Interviewer: The target is FMN-dependent NADPH-azoreductase from Actinomycetes: MHTVQEPTIVGVGGTVRPDSSSERALRAVLENVRAHGARTELFTARDLGFAMYEPDLAHRCPSATAFLDAVRRADGVLISTPGYHGGLSGLLKNALDYLQDLAGDDRPYLHGRAVGCIVSAYGPQAGVTTLTSLRSTVHALRGWPTPLGVVVDSTAQPFAADGRVADRKLAAQLATVAEQVARFATAEIRTVA

The starting nanobody, numbered sequentially like the target, is: QVQLVESGGGLVQPGGSLRLSCAASGSLFSLFIFGWYRQAPGKQRELVAHIGFLGKTNYADSVKGRFTISRDNAKNTVYLQMNSLKPEDTAVYYCNESVAISVKPNKLEELLALSWGQGTQVTVSS

The predicted pose of the binder on its target:
């Protein structure tokens, strides 16, 4: 039996509305990651309210610095976005633009990390379009999108009245993404060490 | 799609030991959360222990210090080492595979079972 080093998985997402489908999905996938034995850090919309990215600014505000530091430490990433006009929310895209500040790191951008992609949308077609866009953005940031991406169809009542995941298929899909991110993170740690 | 087969049950004297195994086969979901549950005659099924892919364990208070859950991810097999067995440990032991469904932090007890084994009998008797 091999000793497994505990990875850190960073979750990023949600909307400015509390208890949005995209925030609920993010929290659910993070609970699956935690149940496996990983450390987690969560950045919701409230944590991502920093200024529009400007590459030439000399200093970043504390909330942007905290986000960047968390991504530096991350062994894997989970991104949950609503579908807005076929793409990521402006909030999430802005946060991802900040990863340009990591270009000089030993692991630039999202290099060496699996990235779980979760999209909440009204209907499956809108969700698939946004998921394709998110996976393309992750590729551009040198991340490894997990083989499974998840579309949460907000019209299908994916969460119960008590806030937990109501749909058995969705629960299994979120757990699968969690396992894919955790498995990759563990494999990368062992290879580097 | 995941099939779970338990083995290792039997008859043992109080104070004895047994090791249960649960072999998982099938689909891409085989590395979720595995658990051992038990059900004595006339009683409700109760959690014994569960273990995550990265080794995080949780135990029922009644078995802490006596039972150890472990997993071999390469073999998709989960083990329950049961030491210092007591007559009250007599039950059918079931293996399951589950996923977390809670959106609240630290609510690991809210698991959805995806599959169950058929069970293996453990009898602790003089």

Designer: All structures and outcomes here are computed predictions, untested by experiment.

Interviewer: The first round changes binder I to F at position 33, a CDR1 residue resting against target A35. What happens?

Designer: Predicted affinity decreases sharply, and no reliable pose emerges. The ring may be too bulky here.

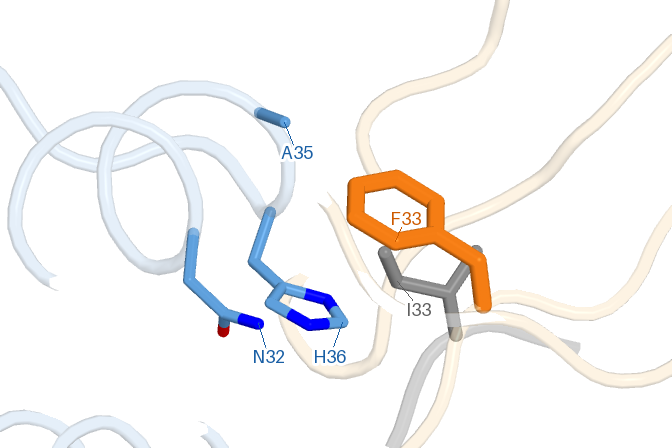
I to F at position 33 near target A35 and H36, with the old side chain gray, the new orange and target residues blue. In every panel, a dashed line is a polar contact in that particular model; only those that persist from model to model count as bonds in the text.

Interviewer: What about F to H at 29, K to N at 104 and A to E at 113? F29 has no steady contact, K104 grazes target E31, and A113's backbone hydrogen-bonds to target R168.

Designer: Predicted binding is much weaker. Without a dependable pose, the contacts cannot explain why.

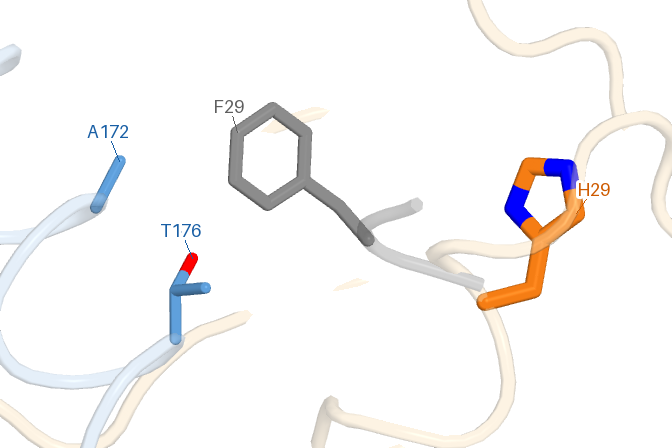
F to H at position 29, overlaid on the earlier pose near target A172 and T176.

Interviewer: Next come F to H at 32, P to Y at 105 and L to Q at 114. F32 lies against target A175 and T176, P105 brushes target E31, and L114's backbone hydrogen-bonds to target R168.

Designer: Together they are predicted to destabilize the complex greatly, leaving its arrangement uncertain. Polar histidine may suit that helix surface poorly, but its effect isn't isolated.

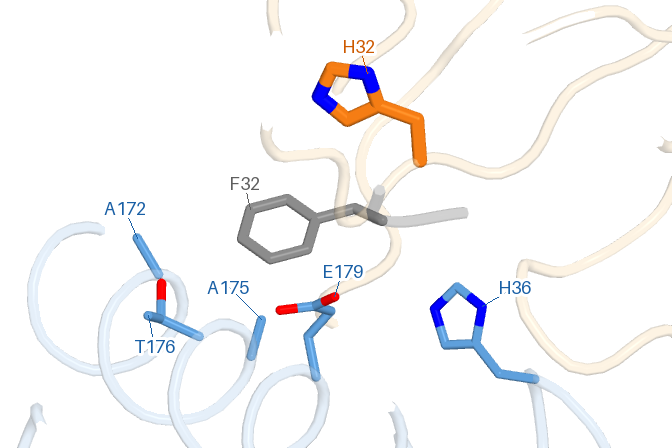
F to H at position 32 near target A175 and T176.

Interviewer: And F to L at 32 alone, at that same helix contact?

Designer: It is predicted to bind far more weakly. Leucine loses the packing and only grazes target H36, suggesting that hydrophobicity cannot replace the ring's size and shape.

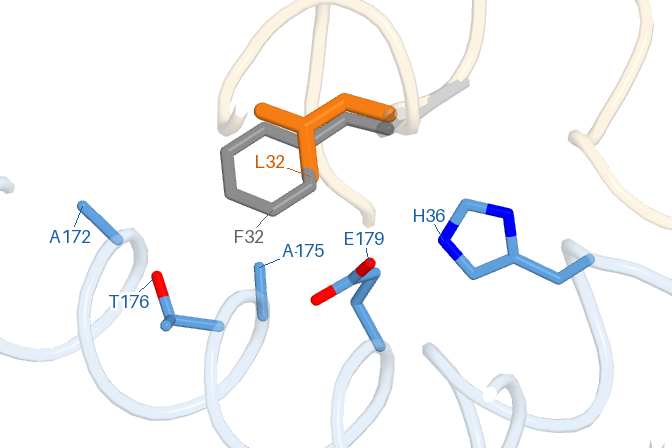
F to L at position 32 near target H36, A175 and T176.

Interviewer: How about F to Q at 29, K to Q at 56 and L to Y at 112? F29 lacks a steady partner. K56 touches target A35 and G37 and hydrogen-bonds to R34's backbone, while L112 leans on target R168.

Designer: Predicted affinity decreases steeply, with no trustworthy pose. Disturbing either the CDR2 or the CDR3 contact could be responsible.

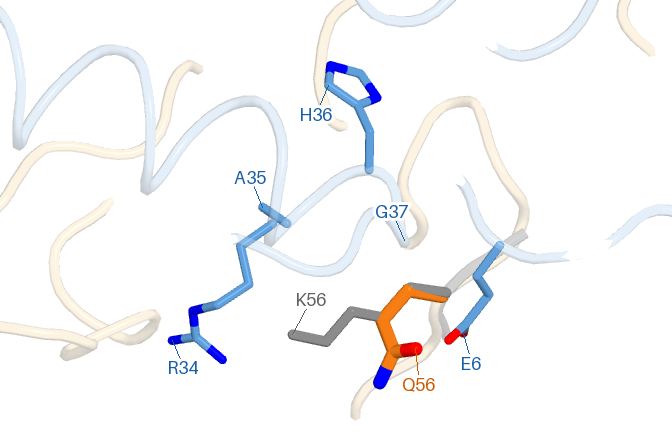
K to Q at position 56 near target R34, A35 and G37.

Interviewer: In CDR3, I101 packs against target V165, and their backbones hydrogen-bond. What does I to L at 101 do?

Designer: Predicted binding is far weaker. Leucine touches target V165 and A171, but hydrogen bonds from binder K56 to target R34 and binder A100 to target N32 disappear. Isoleucine's branching near the backbone may help position the loop.

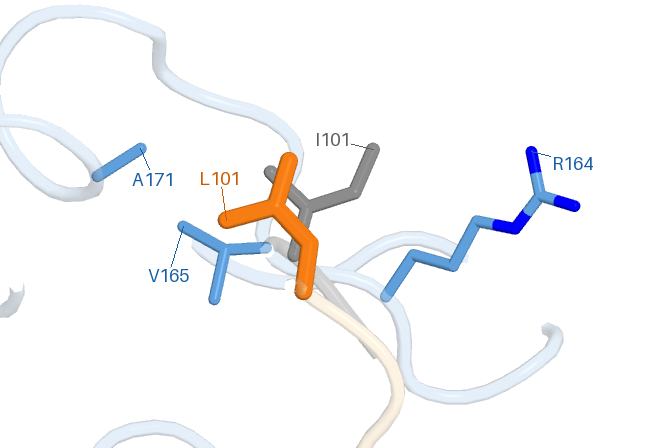
I to L at position 101 near target V165 and A171.

Interviewer: This round combines F to S at 29, F to L at 53 and K to H at 107. F53 contacts target H36, A182 and R183, K107 skims target E31, and F29 makes no lasting contact.

Designer: Predicted affinity is essentially unchanged, so the starting design remains the baseline. L53 keeps a backbone hydrogen bond to target H36 and packs against H36, E179 and R183, so leucine apparently can substitute. Neither S29 nor H107 steadily touches the target.

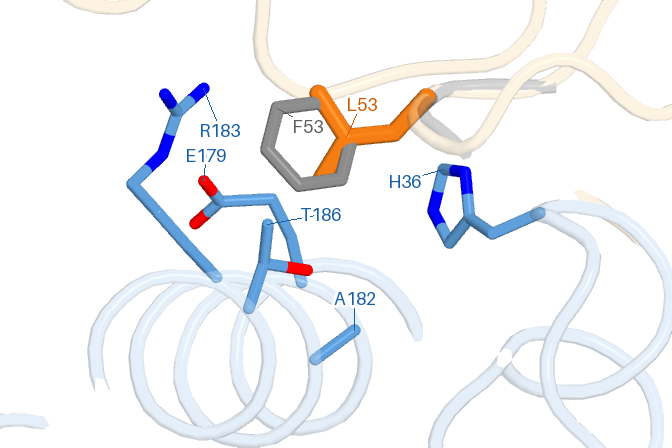
F to L at position 53 near target H36, E179 and R183.

Interviewer: What of L to T at 31, L to Q at 54 and V to W at 99? L31 brushes target H36, E179 and R183, L54 nestles among target P7, H36, G37 and A38, and V99 meets target A171 and A175.

Designer: This variant is predicted to bind much more weakly and has no clear pose. Burying polar glutamine or crowding the helix with tryptophan could each contribute.

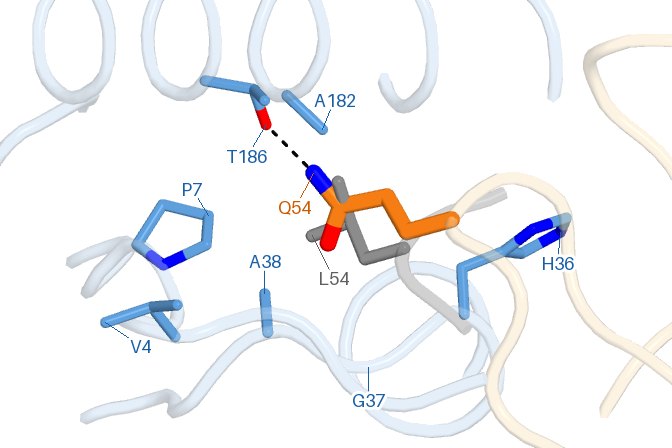
L to Q at position 54 near target P7, H36 and A38.

Interviewer: Suppose the only mutation is L to Y at 112, replacing the leucine against target R168?

Designer: That is predicted to destabilize the complex severely, and the pose is unresolved. The larger ring may fit poorly beside arginine. This mutation could suffice to explain the earlier combination containing it.

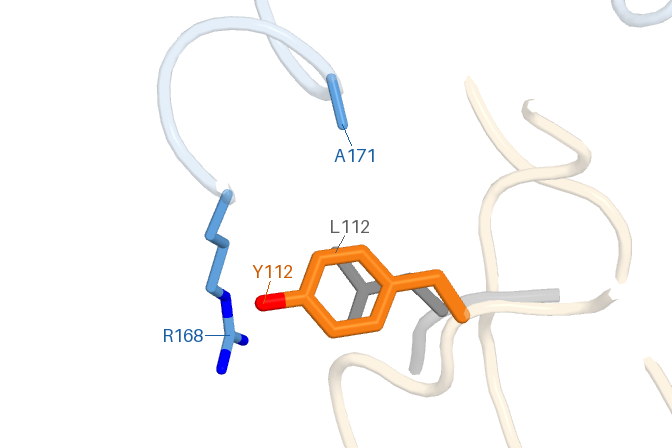
L to Y at position 112 near target R168 and A171.

Interviewer: Take F to Y at 32, G to E at 52 and L to P at 112. F32 covers target A175 and T176, G52 grazes target A35 and H36, and L112 contacts target R168.

Designer: Predicted affinity decreases greatly, without a credible pose. Tyrosine adds a hydroxyl, glutamate adds bulk and charge, and proline restricts the backbone; any might interfere.

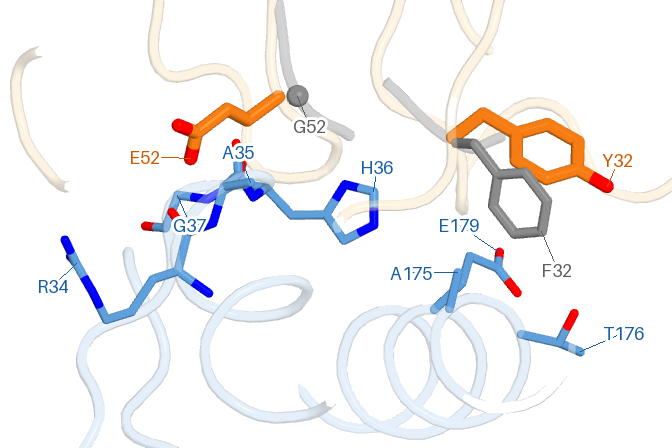
F to Y at position 32 and G to E at 52, overlaid on the earlier pose near target A35, H36 and A175.

Interviewer: And L to S at 54, V to R at 103 and L to I at 108? L54 occupies the patch by target P7, V103 touches target R24, A28 and G163, and L108 has no steady contact.

Designer: Much weaker binding is predicted, with uncertain placement. Serine may leave that patch unfilled, and arginine may repel target R24.

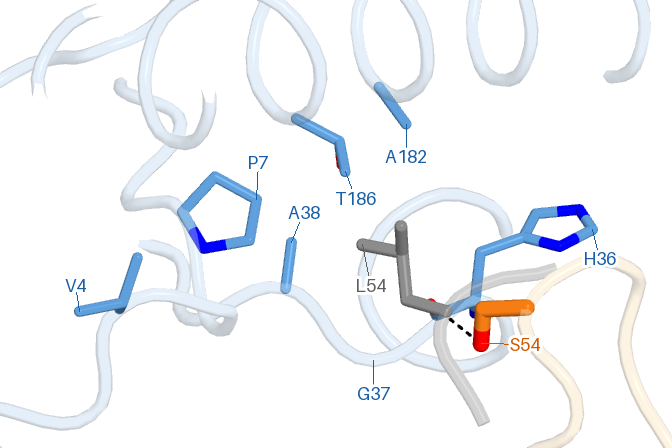
L to S at position 54 near target P7, H36 and A38.

Interviewer: Now consider F to Q at 32, L to T at 54 and L to Q at 112, which sit against target A175, P7 and R168, respectively.

Designer: These are predicted to destabilize the complex strongly. No convincing pose remains, plausibly because three hydrophobic contact residues turn polar at once.

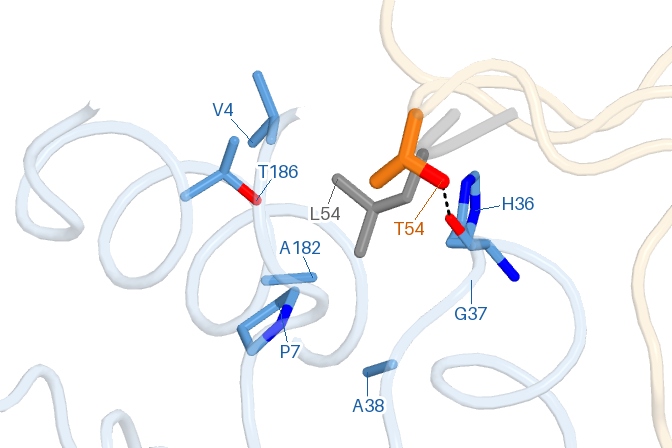
L to T at position 54 near target P7, H36 and A38.

Interviewer: What follows from F to H at 53, K to Y at 56 and L to M at 108? F53 and K56 hold the target's stretch from R34 to G37, while L108 lacks a regular partner.

Designer: There is a large decrease in predicted affinity, and no settled pose. CDR2's fit may be disrupted, though the mutations cannot be separated.

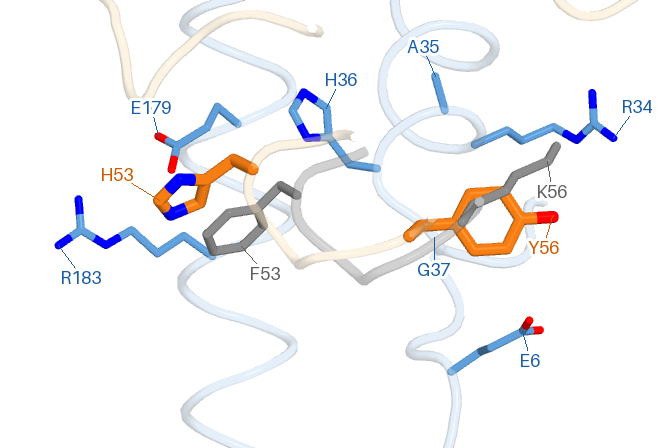
F to H at position 53 and K to Y at 56 near target R34, H36 and R183.

Interviewer: How about V to D at 103, N to M at 106 and L to I at 108? V103 meets target R24, A28 and G163, N106 skims target E31 and R34, and L108 makes no lasting contact.

Designer: This variant is predicted to bind more tightly and becomes the baseline. D103 forms a salt bridge with target R24 and a backbone hydrogen bond with G163. M106's backbone bonds to target E31, and I108 has no steady partner. Binder K56 loses its bond to target R34, and binder V99 loosens. Charge pairing plausibly helps, but no mutation is isolated.

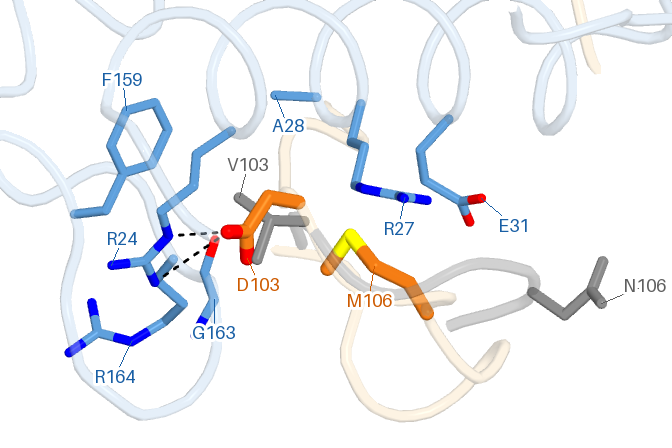
V to D at position 103 and N to M at 106 near target R24, E31 and G163.

Interviewer: On that baseline, F53 rests against target H36 and R183. What does F to S at 53 do?

Designer: Predicted binding is far weaker, with no reliable pose. Serine probably offers too little packing surface.

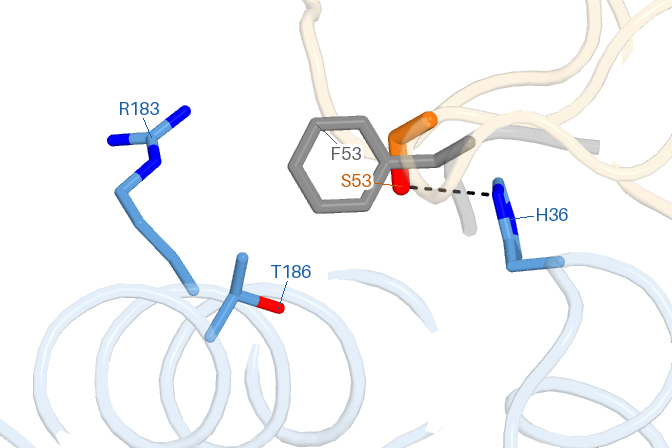
F to S at position 53 near target H36 and R183.

Interviewer: And V to I at 99, where valine now only brushes target A175?

Designer: Predicted affinity increases, and the mutation joins the baseline. Isoleucine packs against target A172 and A175, its extra carbon perhaps filling a gap. The pose also shifts: binder D103 gains a salt bridge with target R34, while binder I101 loses some packing.

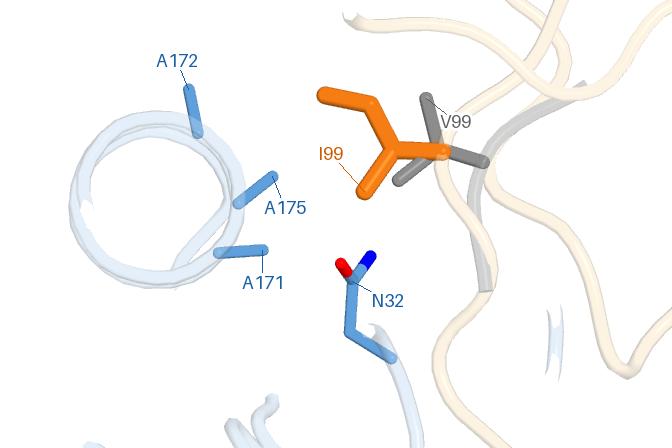
V to I at position 99 near target A172 and A175.

Interviewer: In this pose, F53 packs only against target H36, keeping its backbone hydrogen bond. How does F to S at 53 fare here?

Designer: It is again predicted to bind much more weakly, leaving the pose undetermined. Side-chain bulk seems to matter even with that smaller contact.

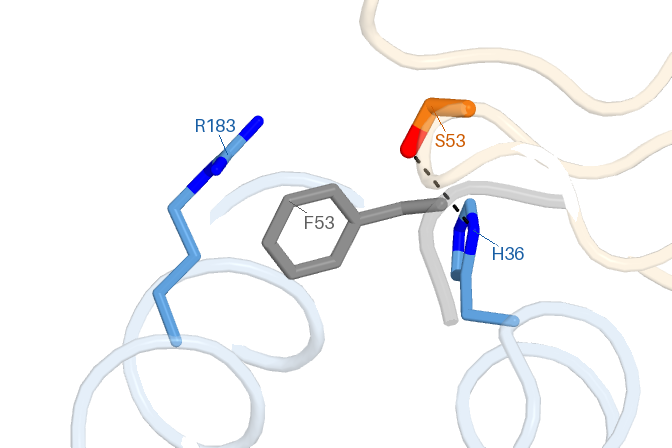
F to S at position 53 beside target H36 and R183.

Interviewer: Which design comes out best?

Designer: The one carrying I99, D103, M106 and I108, with stronger predicted binding than the start and a confidently modelled interface: QVQLVESGGGLVQPGGSLRLSCAASGSLFSLFIFGWYRQAPGKQRELVAHIGFLGKTNYADSVKGRFTISRDNAKNTVYLQMNSLKPEDTAVYYCNESIAISDKPMKIEELLALSWGQGTQVTVSS

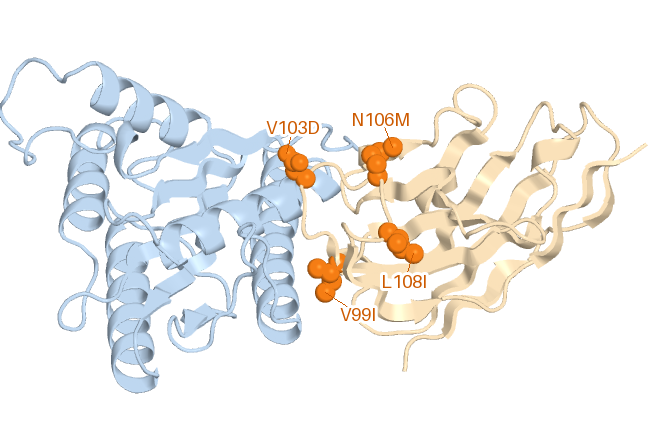
The final complex, with the target pale blue, the binder pale orange and side chains differing from the start as orange spheres.

Interviewer: What does this target want from a binder?

Designer: The predictions favor CDR2 backbone hydrogen bonds to target H36, supported by a large hydrophobic residue at binder position 53 and leucine at 54. In CDR3, they favor isoleucine at 99 against the target's helical alanines, leucine at 112 against target R168 and, less certainly, aspartate at 103 near a target arginine.

They also favor keeping binder F32, I33 and I101, where even hydrophobic substitutions are costly in the starting design. They disfavor aromatic rings at 33 and 112 and serine at 53. Polar replacements at 32 and 54 also look best avoided, though those appear only in combinations.